Swaps in a nanobody against a bacterial HIT domain-containing protein

The target is a bacterial HIT domain-containing protein: MESCTFCSIIAGGEPVTWVEREEHAVAFAPLPASALAPGHTLVVPVAHTADLLSADPTSLAACTALARRVGLALRGALGATGTVLLQASGTDAGQSVPHLHFHVVPCWPDDGTTHWPEPPSAHVHDGDPYADLRAMFD

The starting nanobody, numbered sequentially along its chain, is: QVQLQESGGGLVQAGGSLRLSCAASGNISGIGWMGWYRQAPGKEREFVAGIYGDVTAYADSVKGRFTISRDNAKNTVYLQMNSLKPEDTAVYYCAAEKLRRGGPYWGQGTQVTVSS

In silico complex, binder last:
Amino acid sequence: MESCTFCSIIAGGEPVTWVEREEHAVAFAPLPASALAPGHTLVVPVAHTADLLSADPTSLAACTALARRVGLALRGALGATGTVLLQASGTDAGQSVPHLHFHVVPCWPDDGTTHWPEPPSAHVHDGDPYADLRAMFD
Amino acid sequence: QVQLQESGGGLVQAGGSLRLSCAASGNISGIGWMGWYRQAPGKEREFVAGIYGDVTAYADSVKGRFTISRDNAKNTVYLQMNSLKPEDTAVYYCAAEKLRRGGPYWGQGTQVTVSS
């Protein structure tokens, strides 16, 4: 709450270009300097949660549903032919605002954007990482 | 279509407290955001506090002194104003917006005067 820019936006403390507001999730434009494409939209839970890993199921469901509707609107209004959904959890993944947010980024043929990190991670895991991972779903 | 009625304003000495209330009536279905603005003579209307669900925001000039709260059952928003200063003297306006497009709706305002 205190010092959270997205909470301040949600409660009317800062102006923003709204796309949609719902009970549990809102959608608004990023700052122009931060926009990745025309129509790039942030989808944010009303409840303050830091990232995907800490979010409650209600916030996740609301954000996912709203992100889908934003993507459909980008297709219909702007002729977008693809949609990328981005979310980063933690500073090592590049998260800069510690309030969960999804980027809904419209795409067009030959628009110069990239969609996947490169190069592949240089991190080395001893043993079978999928065996270790699977053990956590016991 | 939404009517907002403020109450609780008045004259108070510096350091004192007041509690403003704003009751919403009429077609109140879908009101999501409520808040308070104020306007001092010769100045533009400025944001004071807002509430959306459980999330609140405050202008820097009132943070730590004012508290916004909401009773959803009564469709009423409150502004508890503590440690009042002469600079807080203004007409305080209640505002509301609906979840989808609707508003802003404004009250008629209530005068708060803080004497030194």

All structures and effects of swaps described here are computed predictions, not measurements.

The first design applies Y52D+T56I+L99G to the nanobody. In CDR2, Y52 lies against target I10, R21 and V46 and hydrogen-bonds to the E22 backbone, while T56 grazes target A11. In CDR3, L99 rests on target E22. Computed binding goes down sharply, and the starting sequence remains the incumbent. No reliable complex emerges, possibly because two sizeable contact side chains disappear together.

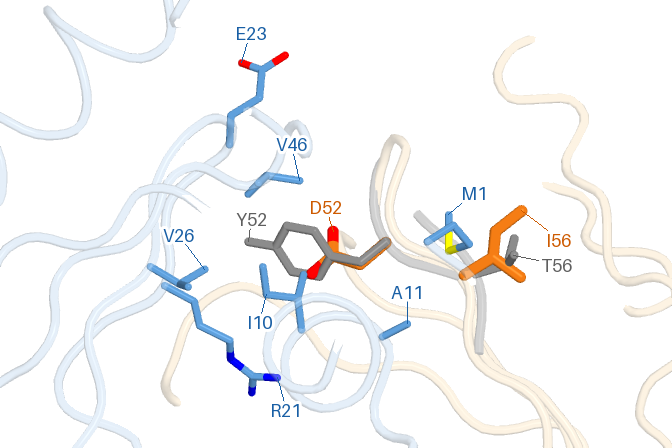
Y52D and T56I on the earlier pose near target I10, A11, R21 and V46, with old side chains gray, new ones orange and target residues blue. Throughout, dashed lines are the polar contacts of just the one model drawn; the text goes by what most predictions agree on, which may be fewer bonds.

I51L+Y52L+L99D changes the same tyrosine and leucine, along with I51, which only brushes target A11. Computed binding drops steeply. The nanobody has no dependable placement. Leucine cannot make the tyrosine's hydrogen bond, and aspartate may be unwelcome beside target E22, but these effects cannot be separated.

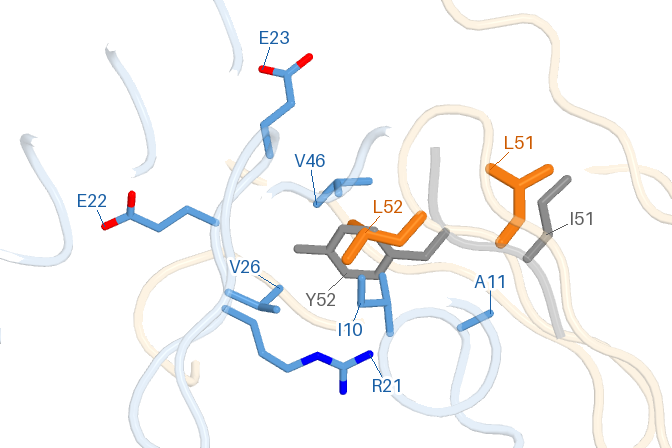
Y52L and I51L near target I10, A11, R21 and E22.

Y52A+V55I+L99Y again replaces Y52 and L99, this time with V55, which sits against target C7 and V46. Computed binding goes far down, and the pose is uncertain. Alanine would leave most of the ring's space empty, though the other swaps may contribute.

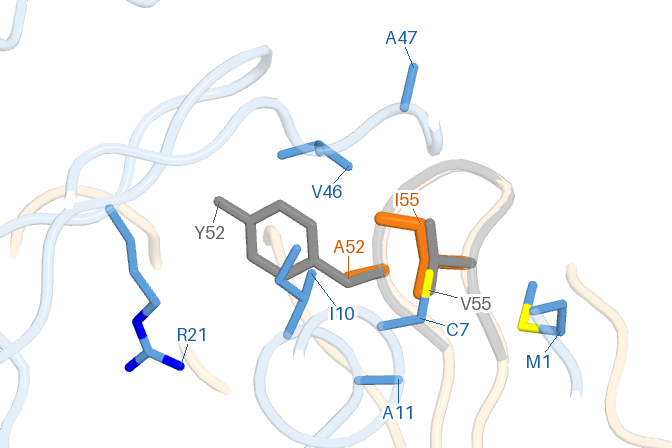
Y52A and V55I on the earlier pose, beside target C7, I10, R21 and V46.

Y52K changes only the tyrosine that lies on target I10, R21 and V46. The result is a large fall in computed binding, with no convincing complex. Lysine probably cannot replace the ring's broad surface, and it would bring positive charge close to target R21.

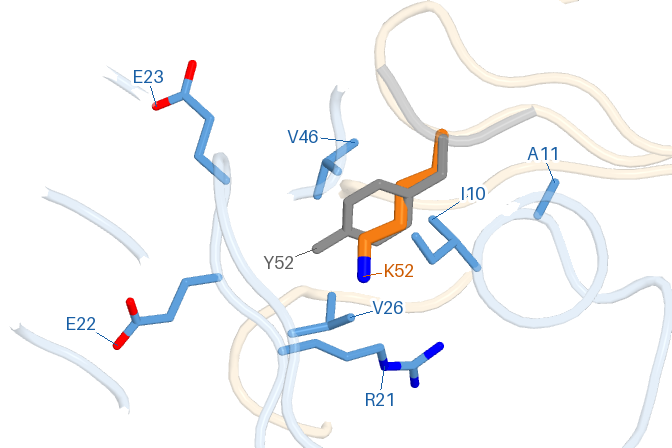
Y52K on the earlier pose, among target I10, R21, E22 and V46.

L99R replaces the leucine resting on target E22. Computed binding goes up, and this design becomes the incumbent. R99 lies along both target R21 and E22, and nanobody W33 gains contact with target G12. The longer side chain may cover this surface better, and its charge plausibly suits the nearby glutamates, although it forms no salt bridge.

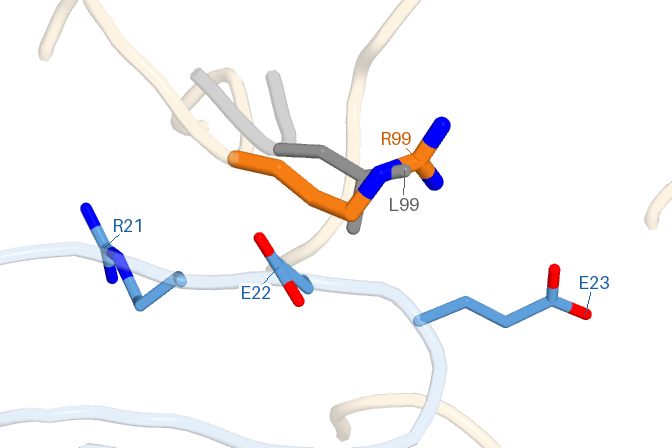
L99R beside target R21, E22 and E23.

With R99 in place, Y52F+E97A+R100Y removes the tyrosine's hydroxyl and two CDR3 charges. Nanobody E97 forms a salt bridge with target R21, and R100 pairs with target E20 and E22. Computed binding falls a long way. No trustworthy pose remains, and with several polar interactions removed at once, it is unclear whether phenylalanine alone would serve at 52.

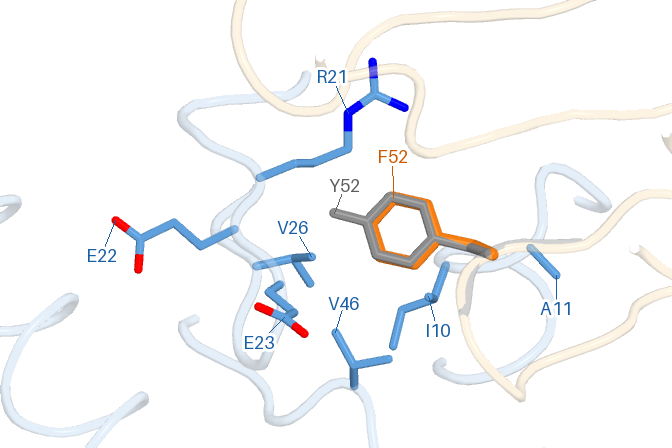
Y52F on the earlier pose, near target I10, R21, E22 and V46.

R100G removes the side chain that forms salt bridges with target E20 and E22. Computed binding rises, so the incumbent now carries L99R+R100G. G100 makes only light contact with target E20 and R21, which does not explain the gain. Exposed salt bridges are often worth little, and glycine may let the loop settle more comfortably.

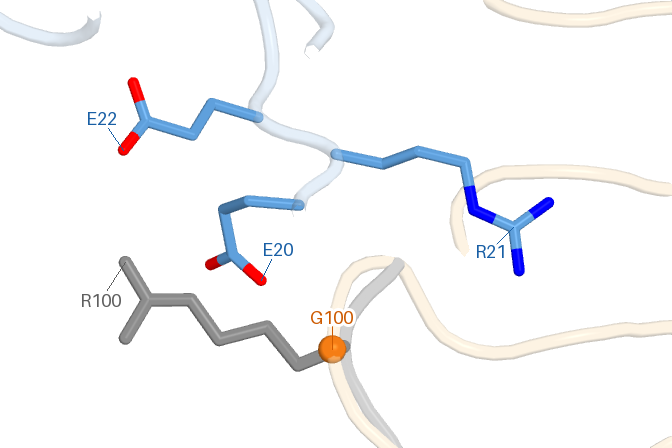
R100G beside target E20, R21 and E22.

E97S replaces the glutamate paired with target R21. Computed binding goes down by a wide margin. S97 hardly reaches that arginine, R99 loses its contact with it, and W33 comes away from target G12. G100 gains a backbone-to-backbone hydrogen bond with target R21, apparently too little to offset the lost salt bridge and packing.

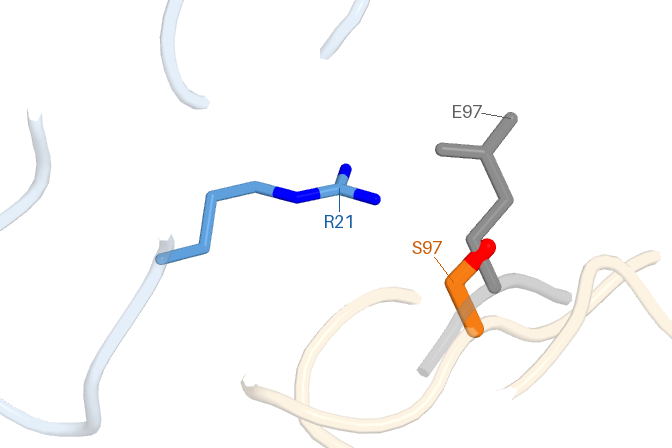
E97S beside target R21.

R99Y exchanges the arginine that, in the incumbent, lies along target R21, E22 and E23. Computed binding goes down. Tyrosine touches the same residues and G100 gains the backbone bond to target R21, while W33 loses target G12. Losing positive charge near the glutamates could matter, but the contacts give no clear answer.

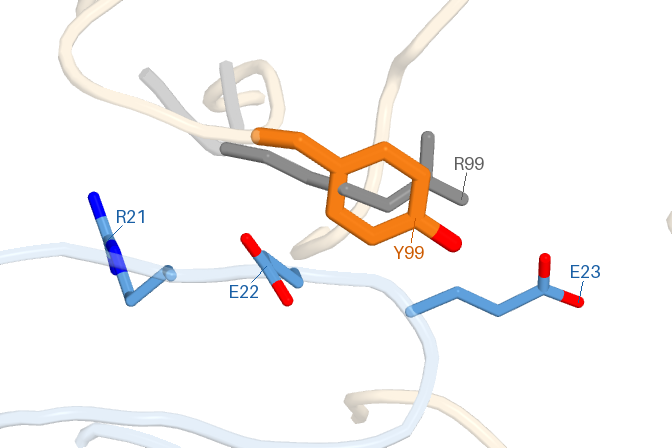
R99Y against target R21, E22 and E23.

I51L+Y52R+R99G alters a faint contact with target A11, the tyrosine whose target neighbors now include V26, and the arginine spanning target R21 to E23. Computed binding drops heavily, with no settled pose. An arginine at 52 would likely repel target R21, and glycine at 99 offers no side chain for packing.

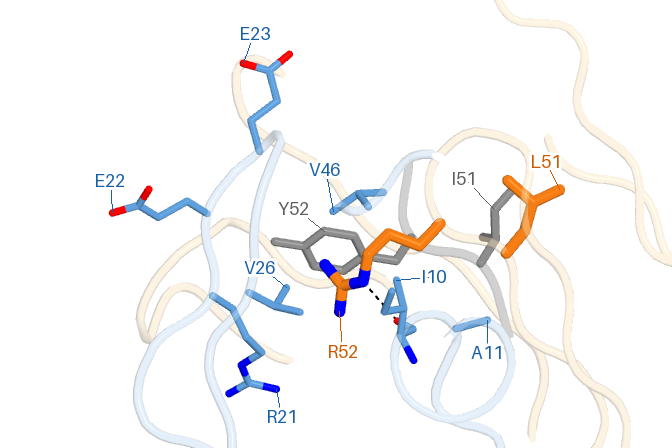
Y52R and I51L near target I10, A11, R21 and V26.

T56V puts a methyl in place of the hydroxyl on a residue that skims target A11. Computed binding is essentially unchanged, and the incumbent keeps T56. Valine makes the same marginal contact, suggesting that the hydroxyl matters little here.

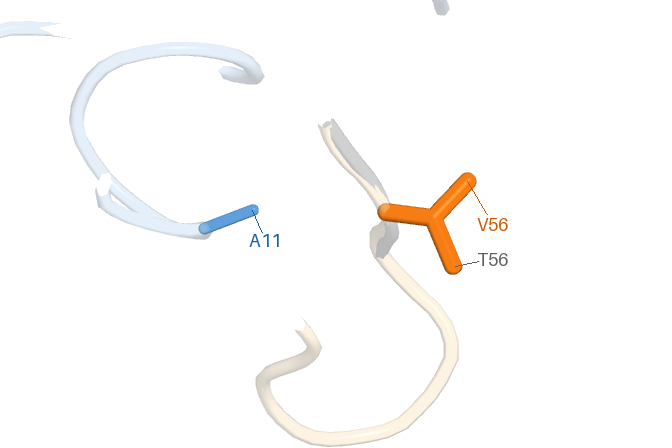
T56V beside target A11.

E97Q+R99L+G100S changes the salt-bridge partner of target R21, the arginine along target R21 to E23, and the glycine near target E20 and R21. Computed binding declines. Q97 still lies against target R21, but without a charge, while S100 grazes it and L99 touches only target E22 and E23. A looser hold on target R21 is a plausible shared cause.

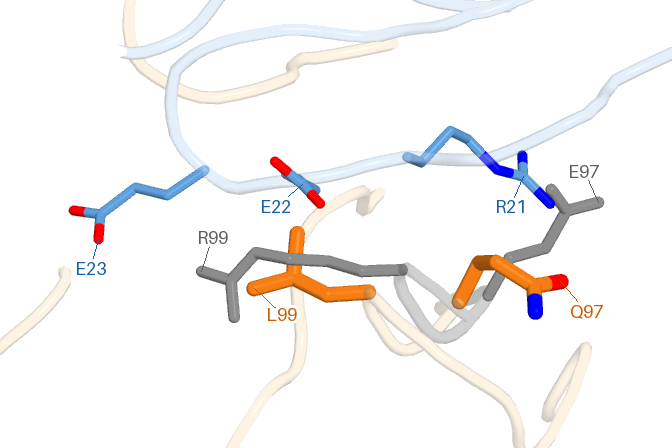
R99L and E97Q near target R21, E22 and E23.

Y52T puts a short, branched side chain in place of the ring against target I10, R21, V26 and V46. Computed binding goes down sharply, and the nanobody cannot be placed reliably. Threonine has a hydroxyl too, but is probably too short to fill the site or reach the backbone of target E22.

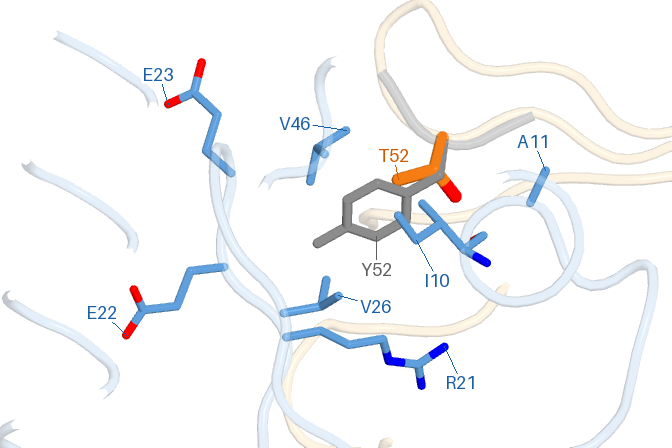
Y52T on the earlier pose, among target I10, R21, E22, V26 and V46.

E97S+R99F+R101H replaces the glutamate paired with target R21, the arginine along target R21 to E23, and R101, which has no consistent target contact. Computed binding goes up, and all three swaps enter the incumbent. F99 covers target R21, E22 and E23, and G100 bonds to the R21 backbone. S97 brushes target R21, H101 brushes target V19 and E20, and W33 loses target G12. Since E97S alone is strongly unfavorable, its effect evidently depends on its neighbors. Perhaps E97 is needed less once the arginines at 99 and 101 no longer put positive charge around target R21, but no single swap can take the credit.

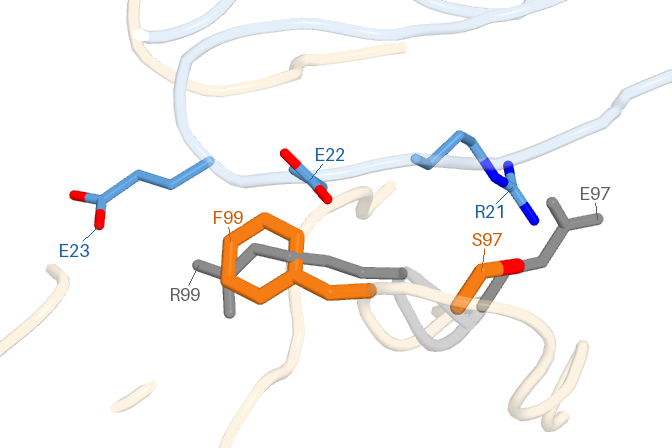
R99F and E97S near target R21, E22 and E23.

F99M trades the ring covering target R21 to E23 for a flexible chain. Computed binding goes down. Methionine keeps target E22 and E23 but loses R21, suggesting that in this loop the flat ring makes a useful contact with the arginine.

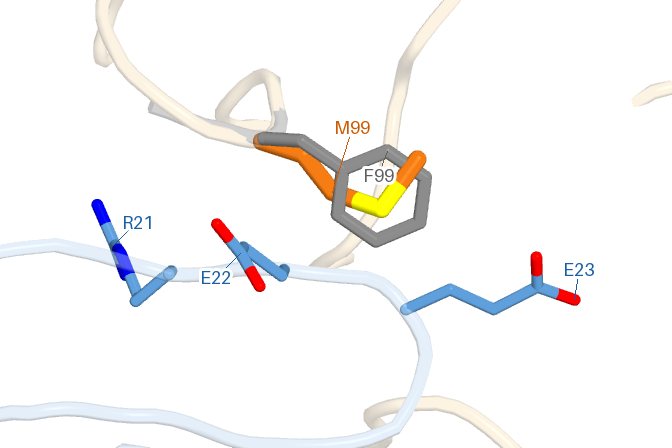
F99M beside target R21, E22 and E23.

F99Y+G100S+H101P changes that same ring, the glycine bonded to target R21, and the histidine at the edge of target V19 and E20. Computed binding falls far below the incumbent's. Y99 touches only target E22 and E23, S100 hydrogen-bonds to target E20 instead of the R21 backbone, and P101 makes no lasting contact. Serine and proline both restrict the backbone and may draw the loop off target R21.

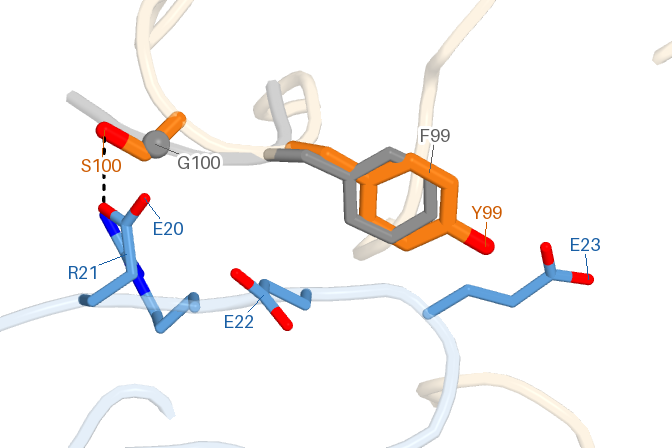
F99Y and G100S near target E20, R21, E22 and E23.

G50W+A57F+S97K enlarges three small residues. G50 grazes target A11, A57 sits against it, and S97 just reaches target R21. Computed binding goes down steeply, leaving no credible pose. The rings probably crowd the surface around target A11, and lysine may repel target R21.

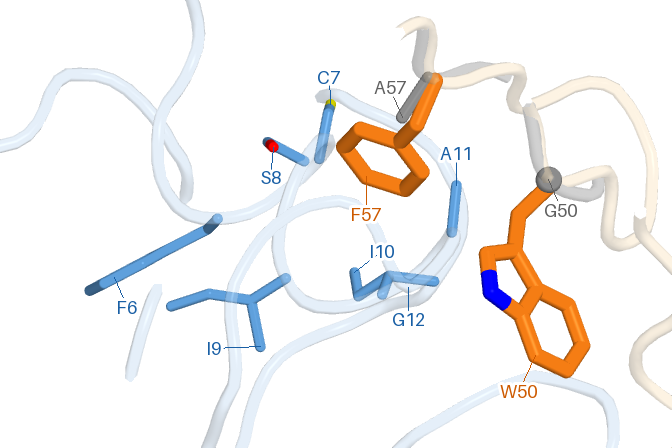
A57F and G50W on the earlier pose, near target C7, I10, A11 and G12.

The best design overall is E97S+R99F+R101H built on L99R and R100G, or E97S+L99F+R100G+R101H relative to the start. Its computed binding is far above the starting nanobody's, and its interface is predicted with confidence.

Its sequence is: QVQLQESGGGLVQAGGSLRLSCAASGNISGIGWMGWYRQAPGKEREFVAGIYGDVTAYADSVKGRFTISRDNAKNTVYLQMNSLKPEDTAVYYCAASKFGHGGPYWGQGTQVTVSS

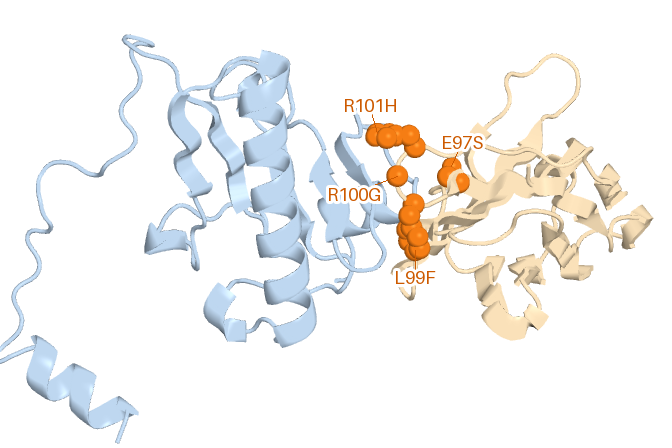
The final complex, with the target pale blue, the nanobody pale orange and side chains that differ from the start as orange spheres.

The predictions favor a binder with tyrosine at 52, lying against target I10, R21, V26 and V46 and bonding to the E22 backbone. Around it, nanobody W33 and A57 meet target A11, with W33 also bonding to its backbone, F47 covers target G12 and G13, and V55 meets target C7 and V46. None of those four is tested alone. In CDR3, the favored combination is phenylalanine at 99 across target R21 to E23 and glycine at 100 bonded to the R21 backbone, accompanied by S97 and H101.

The predictions argue against replacing Y52, removing E97 while the arginines at 99 and 101 remain, and CDR3 swaps that give up contact with target R21. Bulky residues at 50 and 57 and a positive charge at 97 are also disfavored, at least in combination.